Student: The target is a STAS domain-containing protein from Oceanospirillales, and its sequence is: MNTVEVTAPGKIALKGAVDVDTAAELEVAGMALIDSQVSPLWEVDLSAVTRADSAALALLLSWMRDAGNKQIGLTFTGFPDELMALAGVCGVDSLLPMA
The starting antibody, VH and then VL, is: VH: QVQLVQSGAEVKKPGSSVKVSCKASGYTFTDYYMHWVRQAPGQGLEWIGYINPKNGKTEYNQKFKDKATITADESTNTAYMELSSLRSEDTAVYYCARWGLDGDYWGQGTLVTVSS VL: DIQMTQSPSTLSASVGDRVTITCSASSSISLLHWYQQKPGKAPKLLIYTITNLASGVPARFSGSGSGTEFTLTISSLQPDDFATYYCHQTHTTQRTFGQGTKVEVK

Predicted complex (target, then binder):
């Protein structure tokens, strides 16, 4: 099971499996939630992500691009160790603002 | 090439209204907010508000909340700003602007002059 | 609302000078941007989110700061850099500009 949801004003959580099978729908849903509110800053909590592959990184980078084009700041918290390692291997860890 | 083309200058009497248009081209209109910014003669910049063209959601500077109404028409890639109950202090150049990581793009500005 | 105060209001400088413009916020912010404007022209984004150069902006421009104090630095002023500079915060929904700093020829 996987979801993206608003947990507090300016905070969203990504939960469950984020992979090639789920990322496209989660990307769209998460950006729609961010767009539905007027908060200029969002914390993206990843602590409940149970499985992630390179599609998860593509999702996060897509959110960074879309939010950046709207002057919305994102920060990421709760990075799972495997996703952090993957970001490092892919050379994109410096592109993701982390708390 | 991104381009924002605004409607022409307007001369208005106090108490009337004006609607300024901003036609966008060269990018996907619904992917970016459209902002409106004003600059009174010899003065600094003031942010008026924005619209998300994808869903019509707006946000306004509180100073302008009862003055400005921002709309967008996806079918013509055009944003609009209507100013109501015009007063002489509303005399300014009004810009539309689209900000993005690829750079920012501004209209040429529309001078609105309010005089009796 | 967050008040943005720029210093100085006017700065006289020569080509080749190091120019520093400051922007002070009435409370802590993390989304601050710098714009350049020349007379009769629309503003142009220079720096977004404190430190990032916008596309096509020369490397002599840099931004720094945190909390309530932010700076725009021009390492070696060029003729094209005589203009008015504005800071702009988007940290809150009530976005605000500083009052501007005019950089003019000495």
């Amino acid at each position: 099971m996987n979801t993206v949801e608003v947990t507090a004003p300016g905070k969203i959580a990504l939960k469950g499996a984020v992979d090639v099978d789920t990322a496209a729908e989660l990307e769209v849903a998460g950006m729609a939630l961010i767009d539905s509110q007027v908060s200029p800053l969002w914390e993206v909590d990843l602590s409940a992500v149970t499985r992630a592959d390179s599609a998860a990184l593509a999702l996060l980078l897509s959110w960074m691009r879309d939010a950046g084009n709207k002057q919305i700041g994102l920060t990421f918290t709760g990075f799972p160790d495997e996703l952090m390692a993957l970001a490092g291997v892919c050379g994109v860890d410096s592109l993701l603002p982390m708390a | 090439q991104v381009q924002l083309v605004q409607s022409g200058a307007e001369v208005k009497k106090p108490g009337s209204s004006v609607k300024v248009s901003c036609k966008a081209s060269g990018y996907t209109f619904t992917d970016y907010y459209m902002h409106w910014v004003r600059q009174a003669p010899g003065q600094g910049l003031e942010w008026i508000g924005y619209i998300n063209p994808k869903n019509g959601k707006t946000e306004y500077n509180q100073k302008f909340k009862d003055k400005a109404t921002i709309t967008a028409d996806e079918s013509t890639n055009t944003a609009y700003m209507e100013l109501s109950s015009l007063r002489s202090e509303d005399t300014a150049v009004y810009y539309c602007a689209r900000w993005g990581l690829d750079g920012d793009y501004w209209g040429q500005g529309t001078l609105v002059t309010v005089s009796s | 609302d967050i008040q943005m105060t720029q210093s100085p209001s006017t700065l006289s400088a020569s080509v080749g000078d190091r120019v520093t413009i400051t922007c002070s916020a009435s409370s802590s912010i993390s989304l601050l941007h710098w714009y350049q404007q020349k007379p009769g022209k629309a503003p142009k984004l220079l720096i977004y989110t404190i430190t990032n150069l916008a596309s096509g902006v020369p490397a002599r421009f840099s931004g720094s700061g945190s909390g309530t104090e932010f700076t725009l630095t021009i390492s070696s002023l060029q003729p094209d850099d005589f203009a008015t500079y504005y800071c702009h915060q988007t940290h809150t929904t009530q976005r605000t500009f500083g009052q501007g700093t005019k950089v003019e020829v000495k």
Where on the target does it sit?

Tutor: On a patch made of a helix end (target Ile34 to Ser36), the loop after it (Gln37, Val38, Pro40), the strand residue Leu41, and a second stretch from Gly68 to Gly73. Residues are numbered sequentially along each chain. VH Tyr32, Trp99 and Leu101 gather around target Gly68 and Asn69, VH Tyr33 packs on Lys70, and VH Lys57 hydrogen-bonds to the backbone of Ser36. VL Leu31 and His91 cover Leu41, while VL Arg95 hydrogen-bonds to Gln71. Both the structures and the binding outcomes we discuss are computed predictions; none has been measured.

Student: Does VH Trp99→Phe strengthen how the binder holds onto the target? Trp99, in CDR-H3, packs on target Gly68, Asn69 and Gln71.

Tutor: No, predicted binding gets weaker, so the parent stays. The model cannot place Phe99 dependably, so its contacts are unknown. Phe is still aromatic but smaller, and may cover less of this surface.

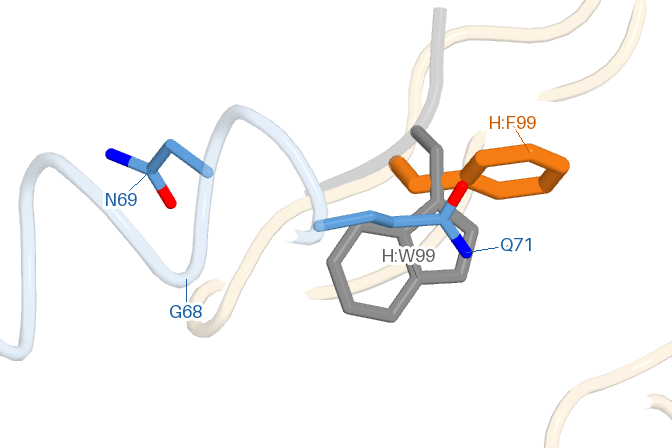
VH Trp99→Phe near target Gly68, Asn69 and Gln71, with the old side chain gray, the new one orange and target residues blue. Only one of the repeated predictions is pictured each time, with dashes for its possible hydrogen bonds; the description keeps to bonds found in a majority of the models.

Student: Does VH Glu59→Asp + VL Leu31→Phe + VL Thr93→Ala impair binding? VH Glu59 (CDR-H2) and VL Thr93 (CDR-L3) both pack on target Val38; VL Leu31 (CDR-L1) packs on Pro40, Leu41 and Gly73.

Tutor: Yes, and the predicted loss is large. The parent is unchanged. No reliable placement exists for any of the three new side chains, and with three substitutions made together the blame can't be assigned. One possibility is that the shorter Asp and Ala give up contact with Val38.

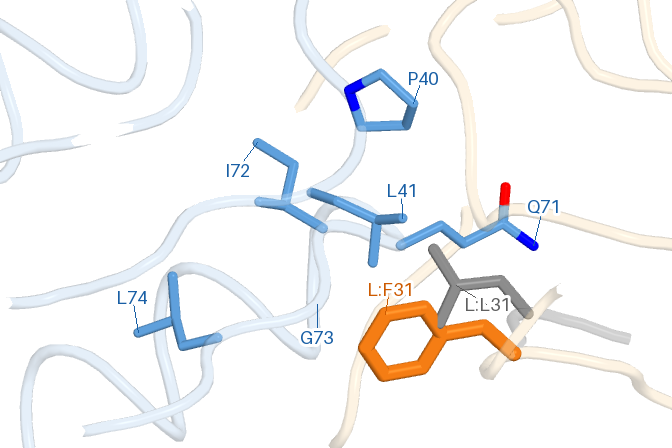
VL Leu31→Phe, laid onto the earlier design's pose, near target Pro40, Leu41, Gln71, Ile72, Gly73 and Leu74.

Student: VH Tyr32→Ser: keep or toss, binding-wise? Tyr32, in CDR-H1, packs on target Asn69.

Tutor: Toss; binding is predicted to worsen, and Tyr32 stays in the parent. Ser32 has no trustworthy modelled position. Since Ser is small and has no ring, it probably cannot cover Asn69 as Tyr does.

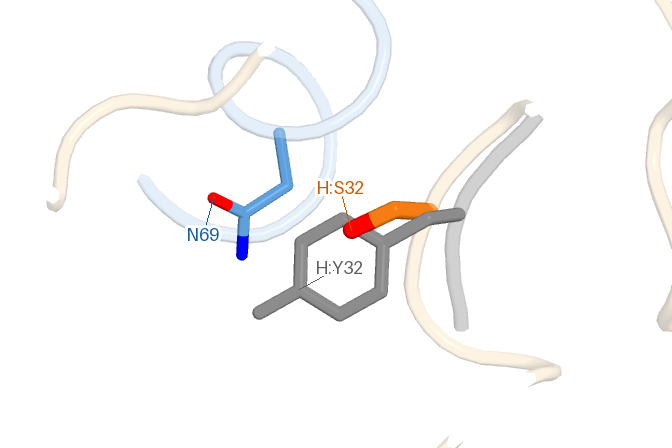
VH Tyr32→Ser near target Asn69.

Student: Does VL Leu31→Gln strengthen the hold? In the parent, Leu31 packs on target Pro40, Leu41 and Gly73.

Tutor: Yes, predicted binding improves, and this design becomes the parent. Gln31 still packs on Leu41, and its side chain now hydrogen-bonds to the backbone of target Gln71 and Gly73. VH Leu101 also gains packing on Asn69. A polar side chain that can satisfy exposed backbone is a likely reason.

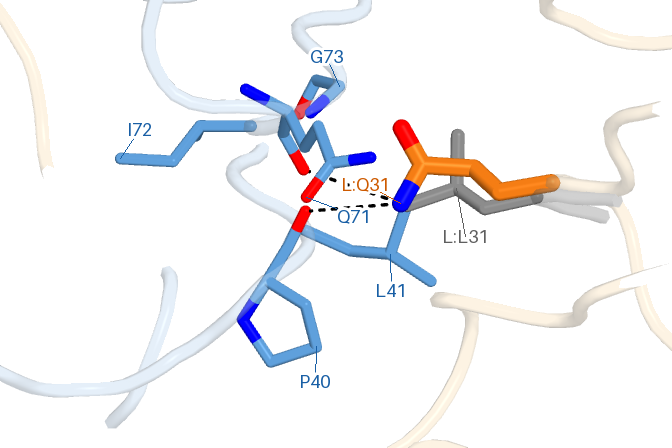
VL Leu31→Gln near target Pro40, Leu41, Gln71, Ile72 and Gly73.

Student: Does VH Asn52→Phe + VH Leu101→Phe impair binding? Asn52 (CDR-H2) only grazes target Asp35. Leu101 (CDR-H3) packs on Arg65, Gly68 and Asn69, and its backbone hydrogen-bonds to Asn69.

Tutor: Yes, severely, by prediction; the parent with VL Gln31 stands. Neither Phe is placed with confidence. Two bulky rings arriving together may disturb the fit, but this design can't say which one matters.

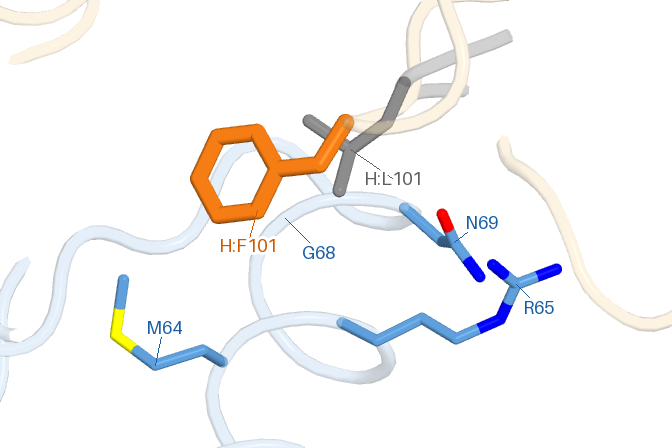
VH Leu101→Phe near target Met64, Arg65, Gly68 and Asn69.

Student: VH Tyr50→Phe + VL Gln31→Asn + VL Thr92→Ser: keep or toss? Tyr50 brushes target Val38, Thr92 brushes Pro40, and Gln31 has the contacts just described.

Tutor: Toss; predicted binding worsens and the parent remains. Phe50 and Ser92 make the same light contacts as before, but Asn31 merely grazes Gln71, losing Leu41 and both backbone hydrogen bonds. Asn carries the same amide on a shorter side chain, so reach is a plausible cause. Elsewhere, VH Lys57 loses its bond to the Ser36 backbone and VH Leu101 its packing on Asn69, so the fault isn't isolated.

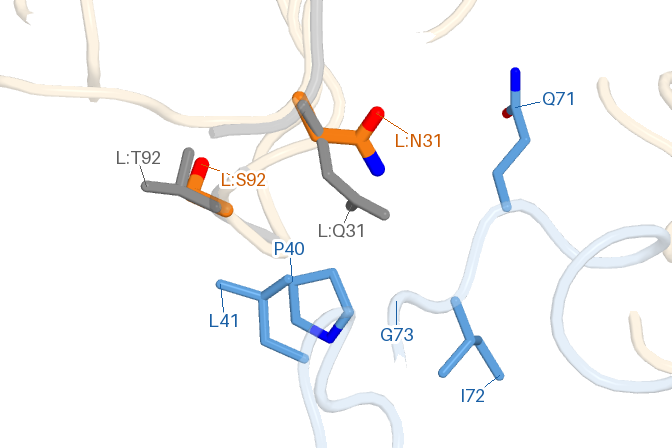
VL Gln31→Asn + VL Thr92→Ser near target Pro40, Leu41, Gln71, Ile72 and Gly73.

Student: Does VH Asn52→Asp + VH Trp99→Gln strengthen the hold? Asn52 grazes target Asp35, and Trp99 now packs on Gln71.

Tutor: No, binding is predicted to weaken, and the parent is kept. Asp52 forms a salt bridge with target Lys70 but also sits near Asp35, a like charge that may offset the gain. Gln99 still packs on Gln71, yet VH Leu101 loses its contacts with Arg65 and Asn69. The two substitutions can't be separated.

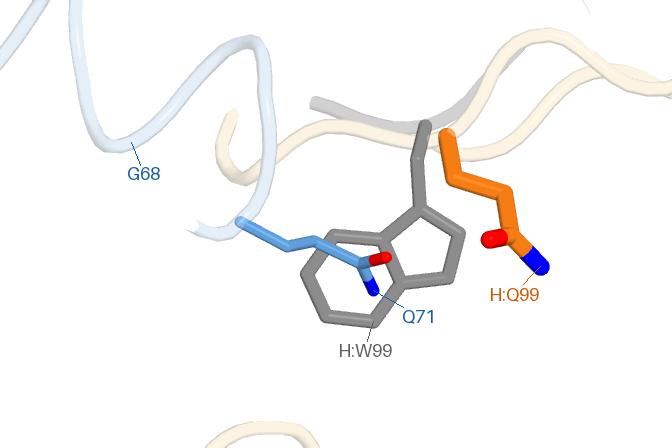
VH Trp99→Gln near target Gly68 and Gln71.

Student: Does VH Asp31→Ala + VH Gly100→Leu + VL His91→Ile impair binding? Asp31 lightly touches target Lys70, Gly100 lightly touches Asn69, and His91 packs on Leu41.

Tutor: Yes, the predicted drop is large, and the parent holds. None of the new side chains has a dependable position. Losing a negative charge near Lys70 could contribute, but so could either of the other changes.

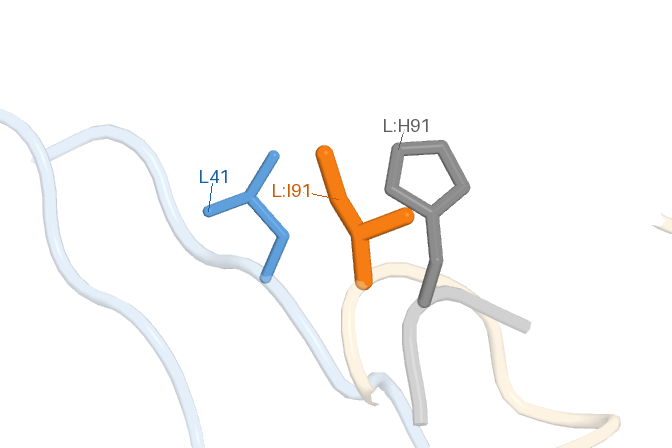
VL His91→Ile near target Leu41.

Student: VH Gly100→Met alone: keep or toss? Gly100 barely meets target Asn69.

Tutor: Either; predicted binding is about the same, so the parent stays as it was. Met100 packs on Asn69 and VH Tyr33 reaches Ile72, but VH Asn55 loses a hydrogen bond to the Asp35 backbone and VH Lys57 its packing on Val38. Gains and losses may roughly cancel.

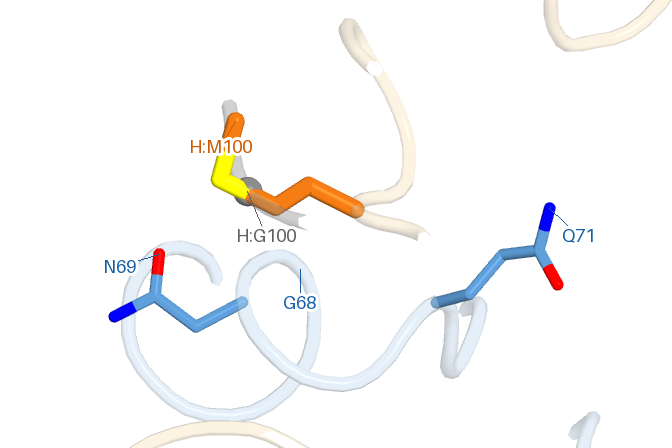
VH Gly100→Met near target Gly68, Asn69 and Gln71.

Student: Does VH Trp99→Gly strengthen the hold? Trp99 packs on target Gln71.

Tutor: No, predicted binding becomes far weaker, and Trp99 stays in the parent. The model gives no firm position for this loop residue after the change. Gly has no side chain to cover Gln71, which likely explains much of the loss.

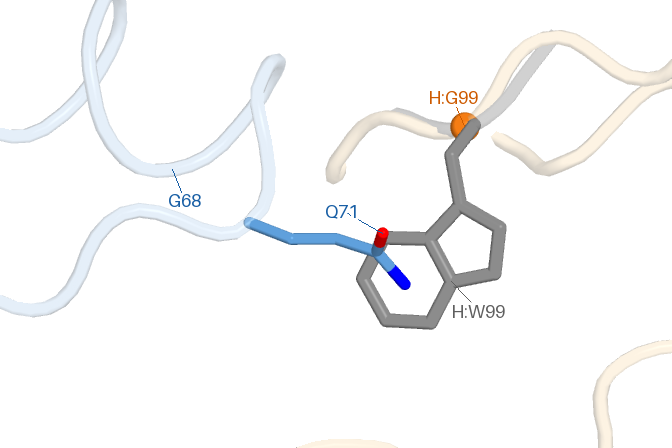
VH Trp99→Gly, laid onto the earlier design's pose, near target Gly68 and Gln71.

Student: Does VH Tyr32→Arg + VH His35→Met impair binding? Tyr32 packs on target Asn69, while His35 barely reaches Gln71.

Tutor: Yes, binding is predicted to be impaired, and the parent is retained. Arg32 still packs on Asn69, and Met35 has no steady contact with the target. VH Trp99 even gains a hydrogen bond to the Gly68 backbone, though VL Thr93 loses Val38. These contacts don't settle the matter; the missing aromatic ring at 32 is one candidate.

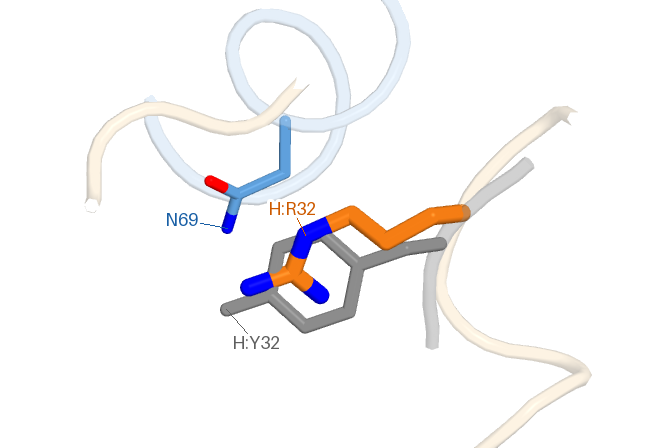
VH Tyr32→Arg near target Asn69.

Student: VH Asn52→Phe + VH Trp99→Met + VL Thr93→Ser: keep or toss? Asn52 grazes target Asp35, Trp99 packs on Gln71, and Thr93 packs on Val38.

Tutor: Keep; predicted binding improves, and this is the new parent. Phe52 packs on Asp35 and Lys70, and VH Lys57 now hydrogen-bonds to the backbone of Asp35 and Gln37 instead of Ser36. Met99 and Ser93 touch the target only lightly. The larger surface of Phe52 may help, but the three substitutions share the result.

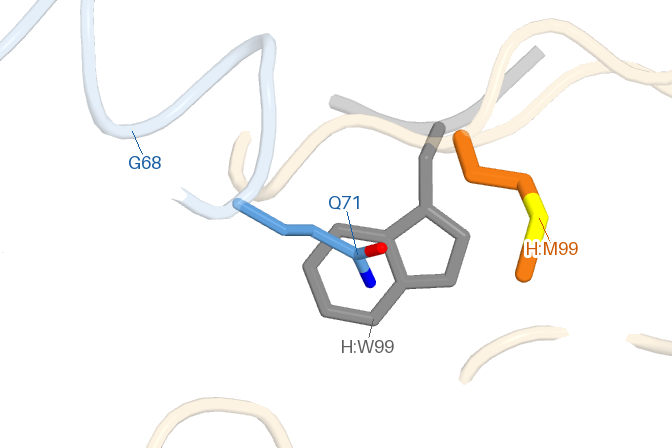
VH Trp99→Met near target Gly68 and Gln71.

Student: Does VH Gly100→Arg + VL Arg95→Gln strengthen the hold? Gly100 lightly touches target Gly68 and Asn69; Arg95 hydrogen-bonds to the Lys70 backbone.

Tutor: No, it is predicted to be far weaker, so the parent doesn't change. Neither new side chain can be located with confidence. Arg100 would bring positive charge to a region holding target Arg65 and Lys70, a possible problem, but losing Arg95 may matter as much.

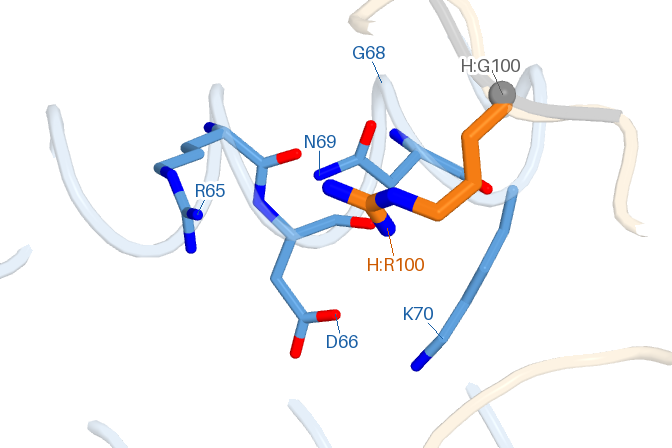
VH Gly100→Arg, laid onto the earlier design's pose, near target Arg65, Asp66, Gly68, Asn69 and Lys70.

Student: Does VH Phe52→Tyr + VL Arg95→Glu impair binding? Phe52 packs on target Asp35 and Lys70, and Arg95 bonds to the Lys70 backbone.

Tutor: Yes, heavily, according to the predictions, and the parent survives. Both replacements lack a reliable modelled position. Glu95 reverses the charge of Arg95, which may break its contact, but the added hydroxyl of Tyr52 can't be ruled out.

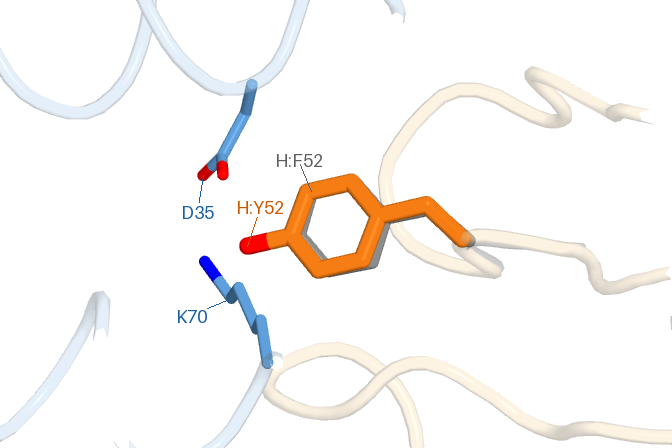
VH Phe52→Tyr near target Asp35 and Lys70, laid onto the earlier design's pose.

Student: VH Met99→Gln: keep or toss? Met99 lightly touches target Asn69, Lys70 and Gln71.

Tutor: Toss; predicted binding worsens greatly, and the parent keeps Met99. Gln99 actually packs on Gln71 and hydrogen-bonds to it. But VH Leu101 loses its backbone-to-backbone bond with Gly68, and VL Gln31 its bond to the Pro40 backbone. A polar side chain that must shed water may gain little here.

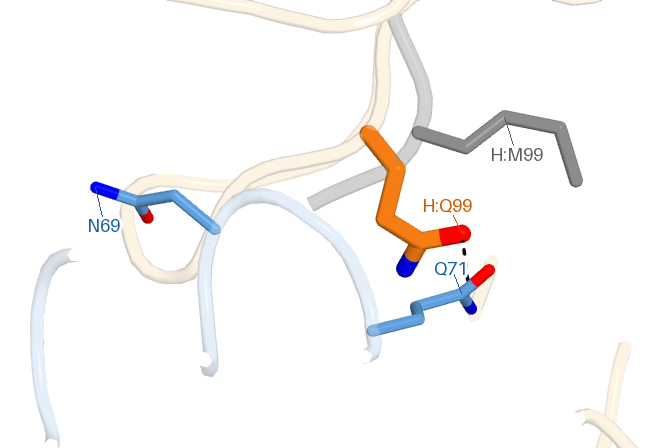
VH Met99→Gln near target Asn69 and Gln71.

Student: Does VH Gly100→Ala strengthen the hold? Gly100 only brushes target Gly68 and Asn69.

Tutor: Yes, predicted binding gets stronger, and Ala100 enters the parent. It packs on Asn69, although the backbone of VH Asp102 loses a hydrogen bond to Asn69 and VL Thr90 loses Gln71. A small nonpolar group may add contact here without demanding much room.

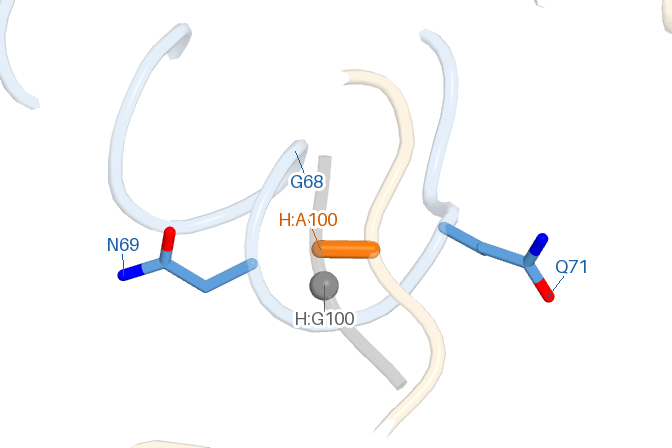
VH Gly100→Ala near target Gly68, Asn69 and Gln71.

Student: Does VH Leu101→Phe + VH Asp104→Ser impair binding? Leu101 packs on target Gly68 and Gln71 and shares a backbone-to-backbone hydrogen bond with Gly68; Asp104 has no steady target contact.

Tutor: No, binding is predicted to improve, and this design becomes the parent. Phe101 keeps the Gly68 bond and extends its packing to Ile72 and Gly73, while Ser104 stays clear of the target. The larger nonpolar ring plausibly helps, though Ser104's share is untested.

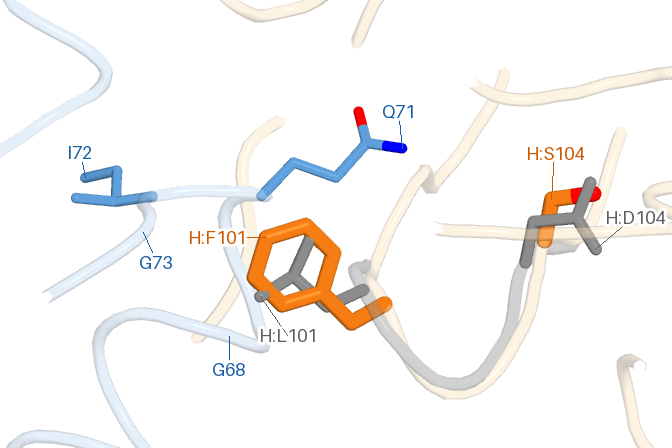
VH Leu101→Phe + VH Asp104→Ser near target Gly68, Gln71, Ile72 and Gly73.

Student: Which design is best overall?

Tutor: This last one, predicted to bind far better than the start. Its sequence is: VH: QVQLVQSGAEVKKPGSSVKVSCKASGYTFTDYYMHWVRQAPGQGLEWIGYIFPKNGKTEYNQKFKDKATITADESTNTAYMELSSLRSEDTAVYYCARMAFDGSYWGQGTLVTVSS VL: DIQMTQSPSTLSASVGDRVTITCSASSSISQLHWYQQKPGKAPKLLIYTITNLASGVPARFSGSGSGTEFTLTISSLQPDDFATYYCHQTHTSQRTFGQGTKVEVK

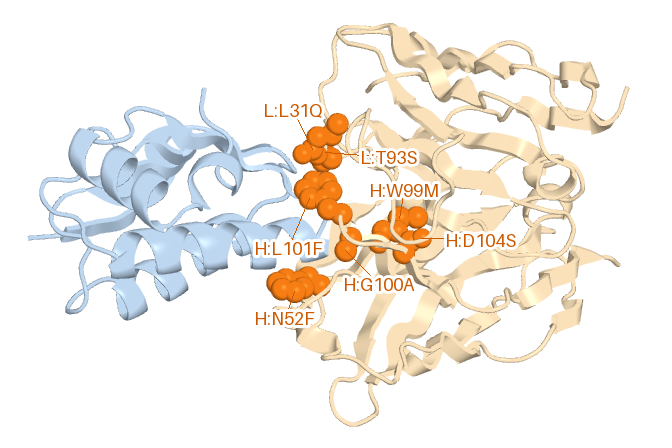
The whole final complex, with the target pale blue, the binder pale orange and the side chains that differ from the start as orange spheres.

Student: So what does this target want from a binder?

Tutor: The predictions favor an aromatic at VH 32 over target Asn69: Ser loses there, and so does Arg, though Arg came with a second change. At VL 31 they favor Gln, long enough to reach the backbone of Gln71 and Gly73 while covering Leu41.

In CDR-H3, they favor small Ala at VH 100; Met is neutral, and Leu and Arg appear only in poor combinations. At VH 99, avoid Gly and Gln. Trp beats Phe there, and Met works alongside Phe52 and VL Ser93, so bulk alone isn't the rule. Phe at VH 52 and VH 101 depends on its surroundings: the pair fails beside Trp99 and Gly100, yet both sit in the final design.

VL Arg95 looks worth keeping for the Lys70 backbone, since both designs that replace it fall far, though each carries another change. VL His91, over Leu41, deserves similar caution. VH Tyr33 on Lys70 and VH Lys57, bonding to the backbone of Asp35 and Gln37, also carry the predicted interface, but no substitution tests them. Finally, don't judge by a new hydrogen bond or salt bridge alone: VH Gln99 and VH Asp52 each gain one in designs predicted to bind worse.